# Fitting a nanobody to a DUF4325 protein

The surface this nanobody covered was mostly one helix and the loop leading into it, on a DUF4325 domain-containing protein from Psychrilyobacter. It ran from an acidic end, across exposed hydrophobic side chains and asparagines, to a basic end. All structures here were computer-generated, and their effects on binding were predicted, not measured.

Target sequence: MVIVVKNFIDQDAEVLYLNIMNNLKRDVKITLDFKGIEKTTYDFLENTVGKVIEEKGFESIQNNIRFRNVDTGIKEMLSKLIKDMNKK

Starting nanobody: QVQLVESGGGLVQAGGSLRLSCAASGFTISNSVLTWYRQAPGKEREWVAAISRTGNRTHYADSVKGRFTISRDNAKNTVYLQMNSLKPEDTAVYYCNVLRQRASGSVDSYWGQGTQVTVSA

The predicted pose of the binder on its target:
């Protein structure tokens, strides 16, 4: 399933997070599509992707979630977030 | 038991309108995220619209923005999808979904049976 992140950006990380979790419960592989997003906050990523890692573990990210059309700055934030969650 | 029953689907010509309802029983929809999904034959299920727990924020797929409106009525324990300017590509079974996160972090997900929307050219 492709989830277009722009539809949730800056307004409701909770809705995106719950929709990711809902599809992971159904064993559906998810593509998070960042098209049209040049900037976002670490806080937004932490409250979406970070919460998924917290609930399901990093293996769920590696095996079931793909990222597409991610700007370089956002890639760096995602990499840092994932690295930070693994140290915990 | 929790039940979600969608209604309001049907056959409509392109340019027409339909209003979908999803009535919950055995469970109150307050403090839940409400989402509409749709699935056309032979295709993956697609999210369409979502409304926040408080109802003050709504989110739409690009393909339906400006045409569809999600709303909730907590007193009637019902979520709605107003669909205007319908197109043949909107033809699908529409599913309502209720999401609740428990204190434990677990996510409860409840689905309706679906209602068919068919849009003829």
């Amino acid at each position: 399933m492709v989830i277009v992140v722009k539809n949730f950006i800056d307004q409701d990380a909770e809705v995106l997070y719950l929709n990711i979790m809902n599809n992971l419960k159904r064993d559906v592989k998810i593509t998070l599509d960042f098209k049209g997003i040049e900037k976002t906050t670490y806080d937004f990523l932490e409250n979406t992707v970070g919460k998924v890692i917290e609930e399901k573990g990093f293996e769920s990210i590696q095996n079931n979630i793909r990222f597409r059309n991610v700007d370089t700055g956002i890639k760096e934030m995602l990499s840092k977030l994932i690295k930070d969650m693994n140290k915990k | 038991q929790v039940q979600l029953v969608e209604s309001g689907g049907g056959l409509v010509q392109a340019g027409g309108s339909l209003r979908l309802s999803c009535a919950a029983s055995g469970f109150t929809i307050s403090n839940s995220v409400l989402t509409w999904y749709r699935q056309a034959p032979g295709k993956e299920r697609e999210w369409v619209a979502a409304i926040s727990r408080t109802g003050n924020r709504t989110h739409y797929a690009d393909s339906v923005k400006g045409r569809f409106t999600i709303s909730r009525d907590n007193a009637k324990n019902t979520v709605y999808l107003q669909m205007n300017s319908l197109k043949p590509e909107d033809t699908a079974v529409y599913y309502c979904n209720v999401l609740r996160q428990r204190a434990s972090g677990s996510v409860d997900s409840y689905w309706g049976q679906g209602t068919q929307v068919t849009v003829s050219a």

Numbering is sequential along each chain, with no antibody scheme. At the start, the binder's CDR2 arginines, Arg53 and Arg57, formed salt bridges with target Glu14 and Asp12, respectively. Binder Val33, Leu99 and Val107 gathered around target Leu18, while binder Tyr37, Asn97 and Ser109 hydrogen-bonded to target Asn22. Each mutant was built on and compared with the parent sequence, meaning the best design up to that point.

## CDR2 at the acidic end

R57Y was predicted to be neutral for binding relative to the parent sequence. The arginine had lain against target Gln11 and Asp12, adding a hydrogen bond to the Gln11 backbone alongside its salt bridge. Tyrosine kept only the packing. Nearby, target Asn7 lost contact with binder Trp47 but gained a hydrogen bond to the backbone of binder Tyr60, which may have offered some compensation.

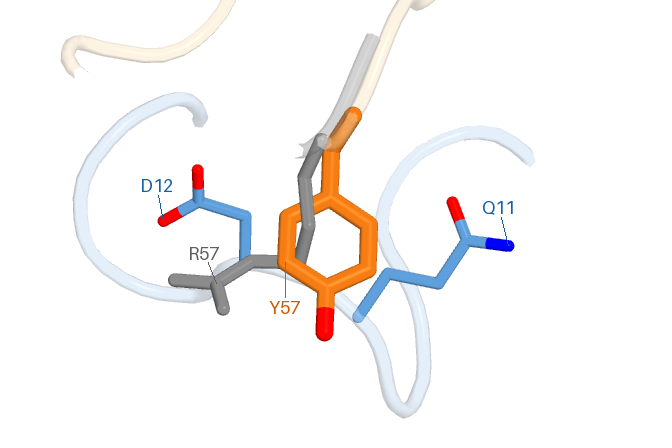
R57Y beside target Gln11 and Asp12, with the old side chain in gray, the new one in orange and target residues in blue. Each close-up shows one of several predicted models, with close polar atoms joined by dashes; only those that persist from model to model count as bonds in the text.

With R57Q installed, the nanobody was expected to be an equivalent binder. Glutamine can donate hydrogen bonds but has no charge to pair with target Asp12. Its placement was uncertain, so the contacts could not explain the tie.

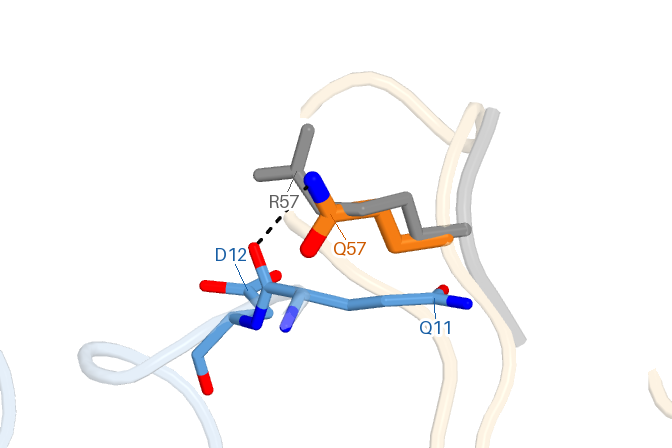
R57Q with target Gln11 and Asp12.

The R57N mutant, by prediction, might well bind as tightly as the parent sequence. The shorter amide only grazed target Gln11 and Asp12. Together, these replacements suggested that the salt bridge contributed little net benefit, as is common when charged groups can interact with water instead. Arg57 stayed, since none improved on it.

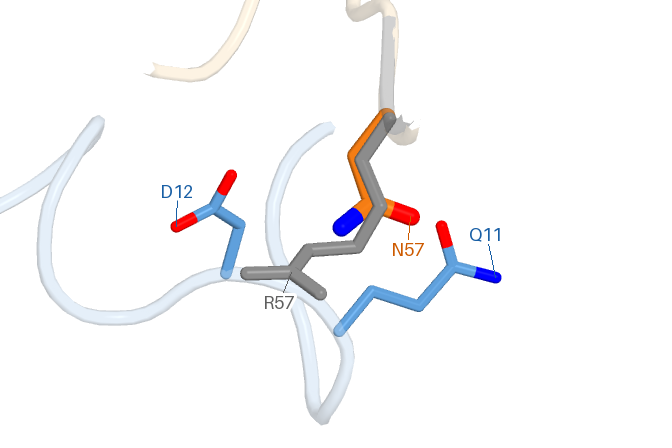
R57N with target Gln11 and Asp12.

## The base and tip of CDR3

N97R and S109L together were predicted to be detrimental to binding. Both original side chains had hydrogen-bonded to target Asn22. Leucine cannot make that bond, and arginine may have been too long for the space. The mutant could not be placed reliably, however, and neither mutation could be blamed individually. Both were dropped.

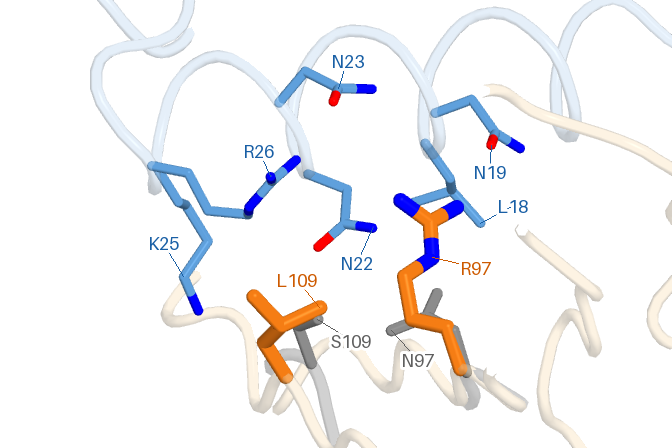
N97R and S109L laid onto the parent's pose, with target Asn19, Asn22, Lys25 and Arg26 among the residues drawn.

Carrying S104D, the nanobody was modelled as an equivalent binder. Ser104 had only brushed target Glu55, and aspartate found no lasting partner, consistent with a peripheral position. Contacts appeared elsewhere, including binder Trp111 against target Arg26, but brought no net gain, so serine remained.

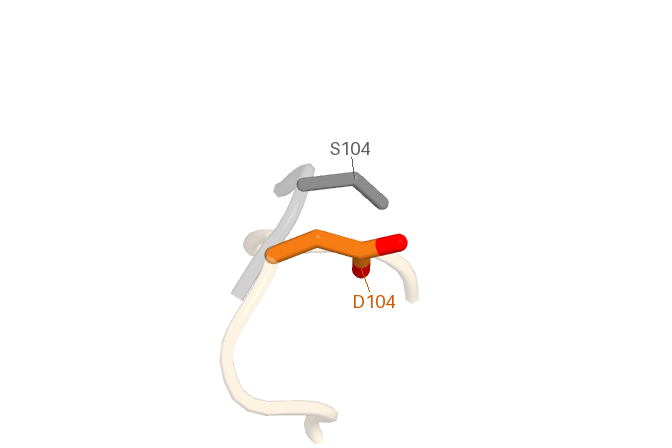
S104D, with no target residue close enough to be drawn.

## CDR2 where the loop meets the helix

On its own, H59I was predicted to bind more tightly than the parent sequence. Histidine had rested against target Asp12 and Val15; isoleucine kept both and also reached Asn7 and Phe8. A branched hydrocarbon plausibly suited the nonpolar patch of target Phe8 and Val15 better than a polar ring did. The binder's Tyr60 backbone also bonded to target Asn7, and its Trp111 met target Arg26, but both contacts had appeared with the neutral S104D too. H59I was carried forward.

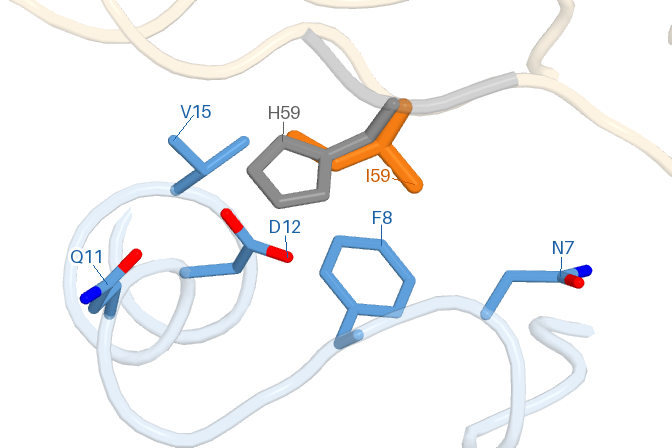
H59I among target Asn7, Phe8, Asp12 and Val15.

## Along the helix face

L99V with Q101K was computed to be neutral for binding. Valine retained leucine's contacts with target Leu18 and Asn22 but no longer reached Asn19. Gln101 had hydrogen-bonded to target Tyr17 and leaned on Leu18, whereas lysine merely skimmed them. Either the losses were inexpensive or the mutations offset each other, and the parent sequence was unchanged.

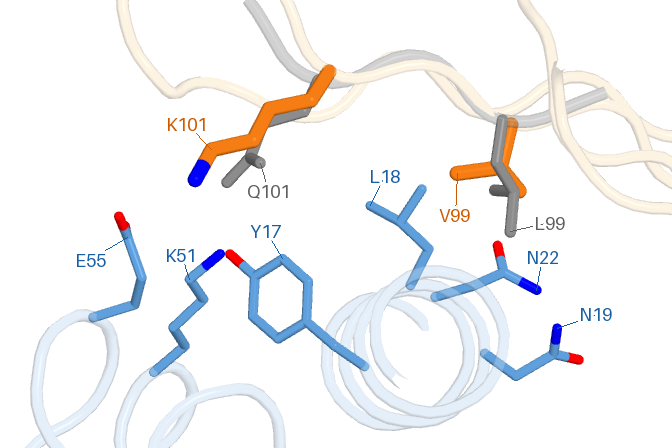
L99V and Q101K near target Tyr17, Leu18, Asn19 and Asn22.

With S109Y installed, the nanobody was predicted to be a far inferior binder. The small serine had hydrogen-bonded to target Asn22, and no dependable arrangement emerged for the tyrosine mutant. The ring may not have fitted among the neighbors it had in this parent sequence. Ser109 was retained.

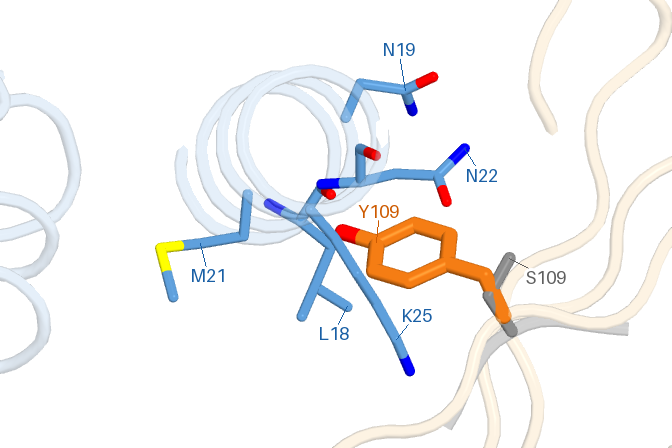
S109Y laid onto the parent's pose, near target Met21, Asn22 and Lys25.

The mutant combining N97Y and L99Q was expected to bind much less tightly than the parent sequence. Asn97 had bonded to target Asn22, and Leu99 had covered target Leu18, Asn19 and Asn22. Bulk at 97 or polarity beside target Leu18 could each have been costly, but without a trustworthy structure these remained guesses. Neither mutation was kept.

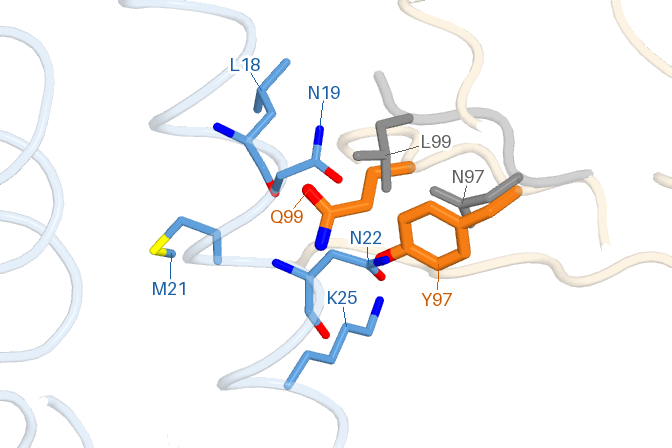
N97Y and L99Q laid onto the parent's pose, near target Leu18, Asn19 and Asn22.

T35L plus I59Y was predicted to be strongly detrimental. The first removed the CDR1 hydroxyl that had been available to target Asn19, Thr35's hydrogen-bond partner. The second put a large ring where isoleucine had fitted against target Phe8 and Val15. The resulting geometry was unresolved, so either could have been responsible, and the pair was discarded.

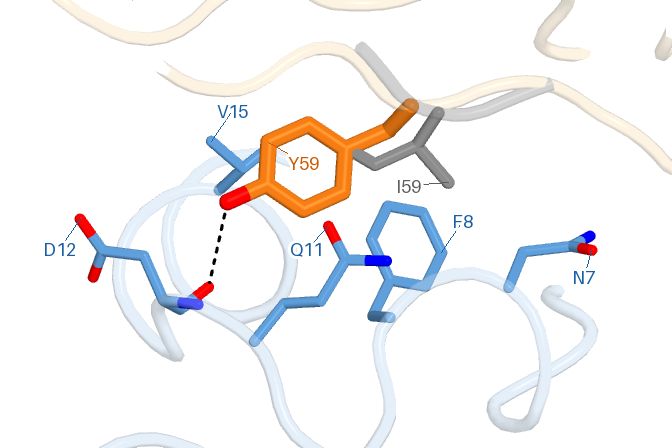
I59Y with target Asn7, Phe8, Asp12 and Val15.

Given Q101M and V107D, the nanobody was modelled as a much poorer binder. Methionine lacked the amide of Gln101, which had bonded to target Tyr17. Val107 had covered target Leu18 and Met21 while its backbone bonded to Lys25. Burying a carboxylate against hydrocarbon is generally expensive, but no reliable structure confirmed that explanation or separated the mutations. The parent sequence stood.

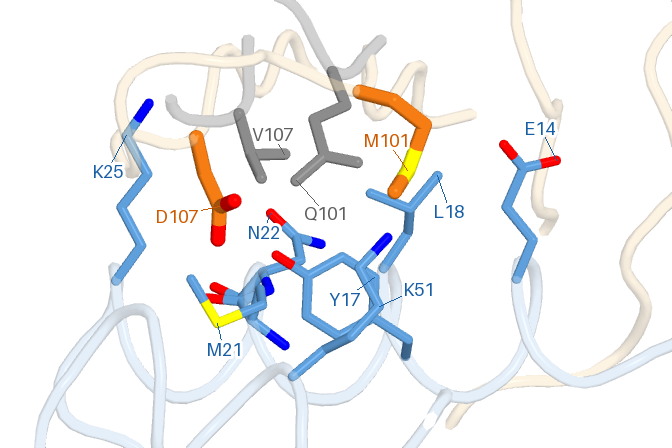
Q101M and V107D laid onto the parent's pose, near target Tyr17, Leu18, Met21 and Lys25.

Taken alone, N97S was predicted to bind far more tightly than the parent sequence. Serine preserved the hydrogen bond to target Asn22 with a shorter side chain. Around it, binder Trp111 gained a hydrogen bond to the same asparagine, and binder Val107 reached target Tyr17. At target Asn19, binder Trp47 exchanged a hydrogen bond for packing and binder Leu99 lost contact. The smaller residue probably let its neighbors settle against the helix, a reading consistent with the setbacks in mutants containing arginine or tyrosine here. N97S joined H59I in the parent sequence.

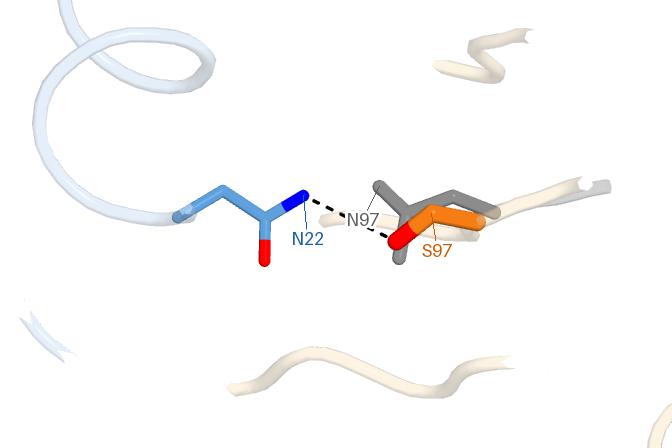
N97S beside target Asn22.

## Across CDR2 and CDR3

The reversion I59H was computed to be strongly detrimental. Histidine hydrogen-bonded to target Asp12 and the Asn7 backbone and still touched Phe8, but gave up isoleucine's packing on Asn7 and Val15. New hydrogen bonds must repay the cost of displacing water, and here they apparently could not replace a good nonpolar fit. Ile59 stayed, having been preferred with either residue at 97.

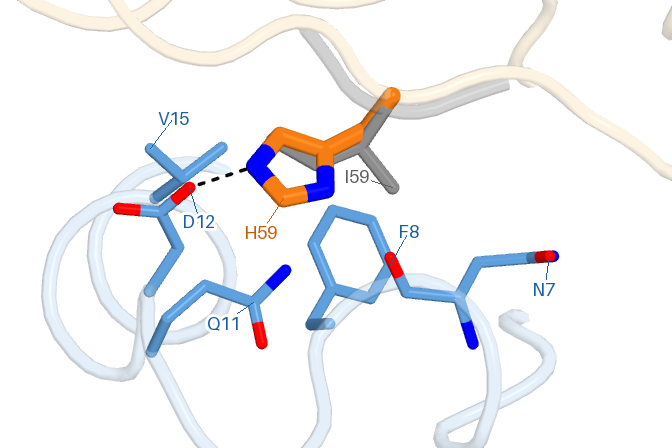
I59H among target Asn7, Phe8, Asp12 and Val15.

With A103S in place, the nanobody was expected to be an equivalent binder. Neither alanine nor serine engaged the target consistently from this part of CDR3, so the extra hydroxyl presumably had little to do. Alanine was kept.

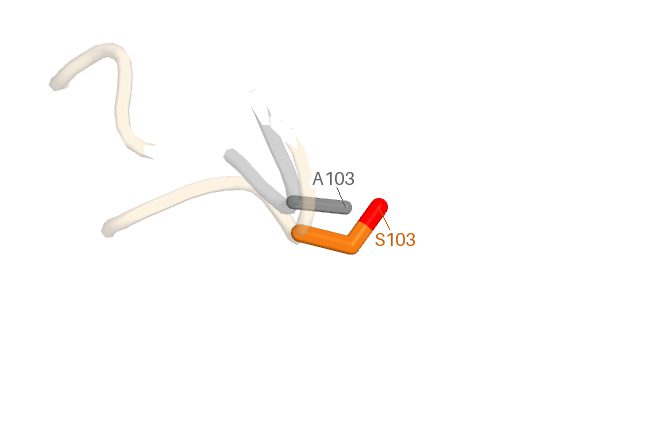
A103S, with no target residue near enough to appear.

The S52M and Q101G mutant was predicted to bind far less tightly than the parent sequence. Methionine pressed against target Val15, which serine had scarcely reached, but binder Val33 lost its own contact there. The binder's Arg53 and Arg57 also lost packing on target Glu14 and Ile9, respectively. Glycine gave up Gln101's hydrogen bonds to target Tyr17 and Lys51 and may have loosened CDR3. Crowding at one site and lost anchoring at the other were both plausible, and neither mutation was retained.

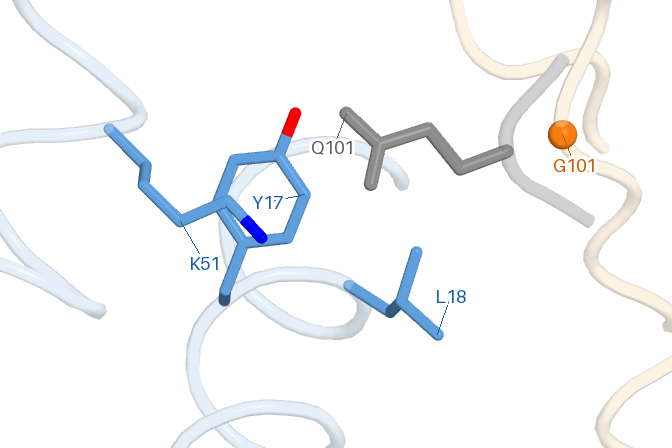
Q101G with target Tyr17, Leu18 and Lys51.

L99V together with S109Y was predicted to be beneficial for binding. Valine maintained the contacts with target Leu18 and Asn22. Tyrosine traded serine's hydrogen bond to Asn22 for packing across target Met21, Asn22 and Lys25, where the methionine and the lysine's hydrocarbon stem offered suitable surfaces for a ring. Binder Thr35 and Trp47 gained hydrogen bonds to target Asn19, while binder Val107 withdrew from target Tyr17 and Met21.

S109Y had fared very poorly alongside binder Asn97 and Leu99, so the smaller Ser97, Val99 or both may have made room for it. Neither new mutation was tested alone in this background, and they were kept as a pair.

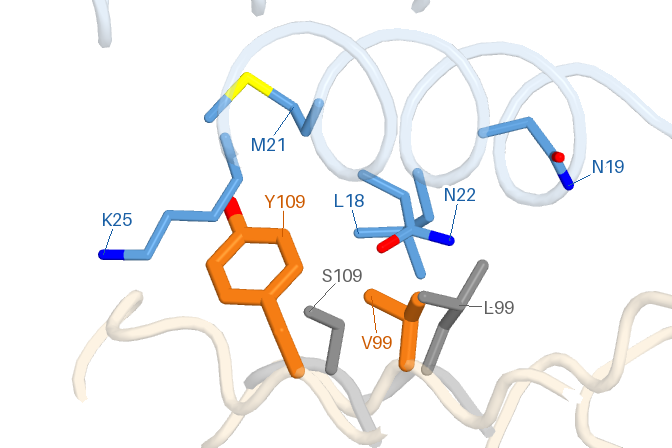
L99V and S109Y near target Leu18, Met21, Asn22 and Lys25.

## The interface as a whole

The best design carried H59I, N97S, L99V and S109Y. Its interface was modelled with confidence, and it was predicted to bind far better than the starting nanobody.

Final sequence: QVQLVESGGGLVQAGGSLRLSCAASGFTISNSVLTWYRQAPGKEREWVAAISRTGNRTIYADSVKGRFTISRDNAKNTVYLQMNSLKPEDTAVYYCSVVRQRASGSVDYYWGQGTQVTVSA

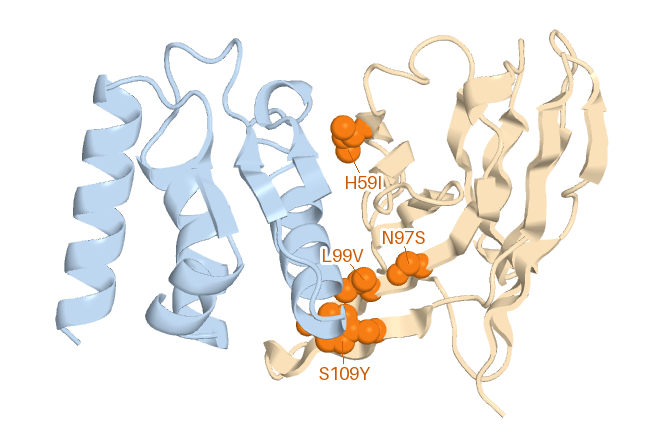
The whole final complex, with the target in pale blue, the binder in pale orange and the side chains that differ from the start as orange spheres.

The predictions favored nonpolar cover for the target's hydrophobic patches: binder Ile59 over target Phe8 and Val15, and aliphatic side chains at binder positions 33, 99 and 107 around target Leu18. The target's Asn19 and Asn22 were best served by hydrogen-bonding partners, notably a small serine at binder position 97, accompanied by Thr35, Tyr37, Trp47 and Trp111. Tyrosine at binder position 109 was favored only in company with Ser97 and Val99, while positions 57, 103 and 104 were indifferent to the replacements tried.

The clearest things to avoid in the binder were histidine at 59 and tyrosine at 109 beside the larger original neighbors. With less certainty, because they were tested in pairs, the predictions also disfavored extra bulk at 35, 52, 59 or 97, glutamine at 99, aspartate at 107, and methionine or glycine at 101.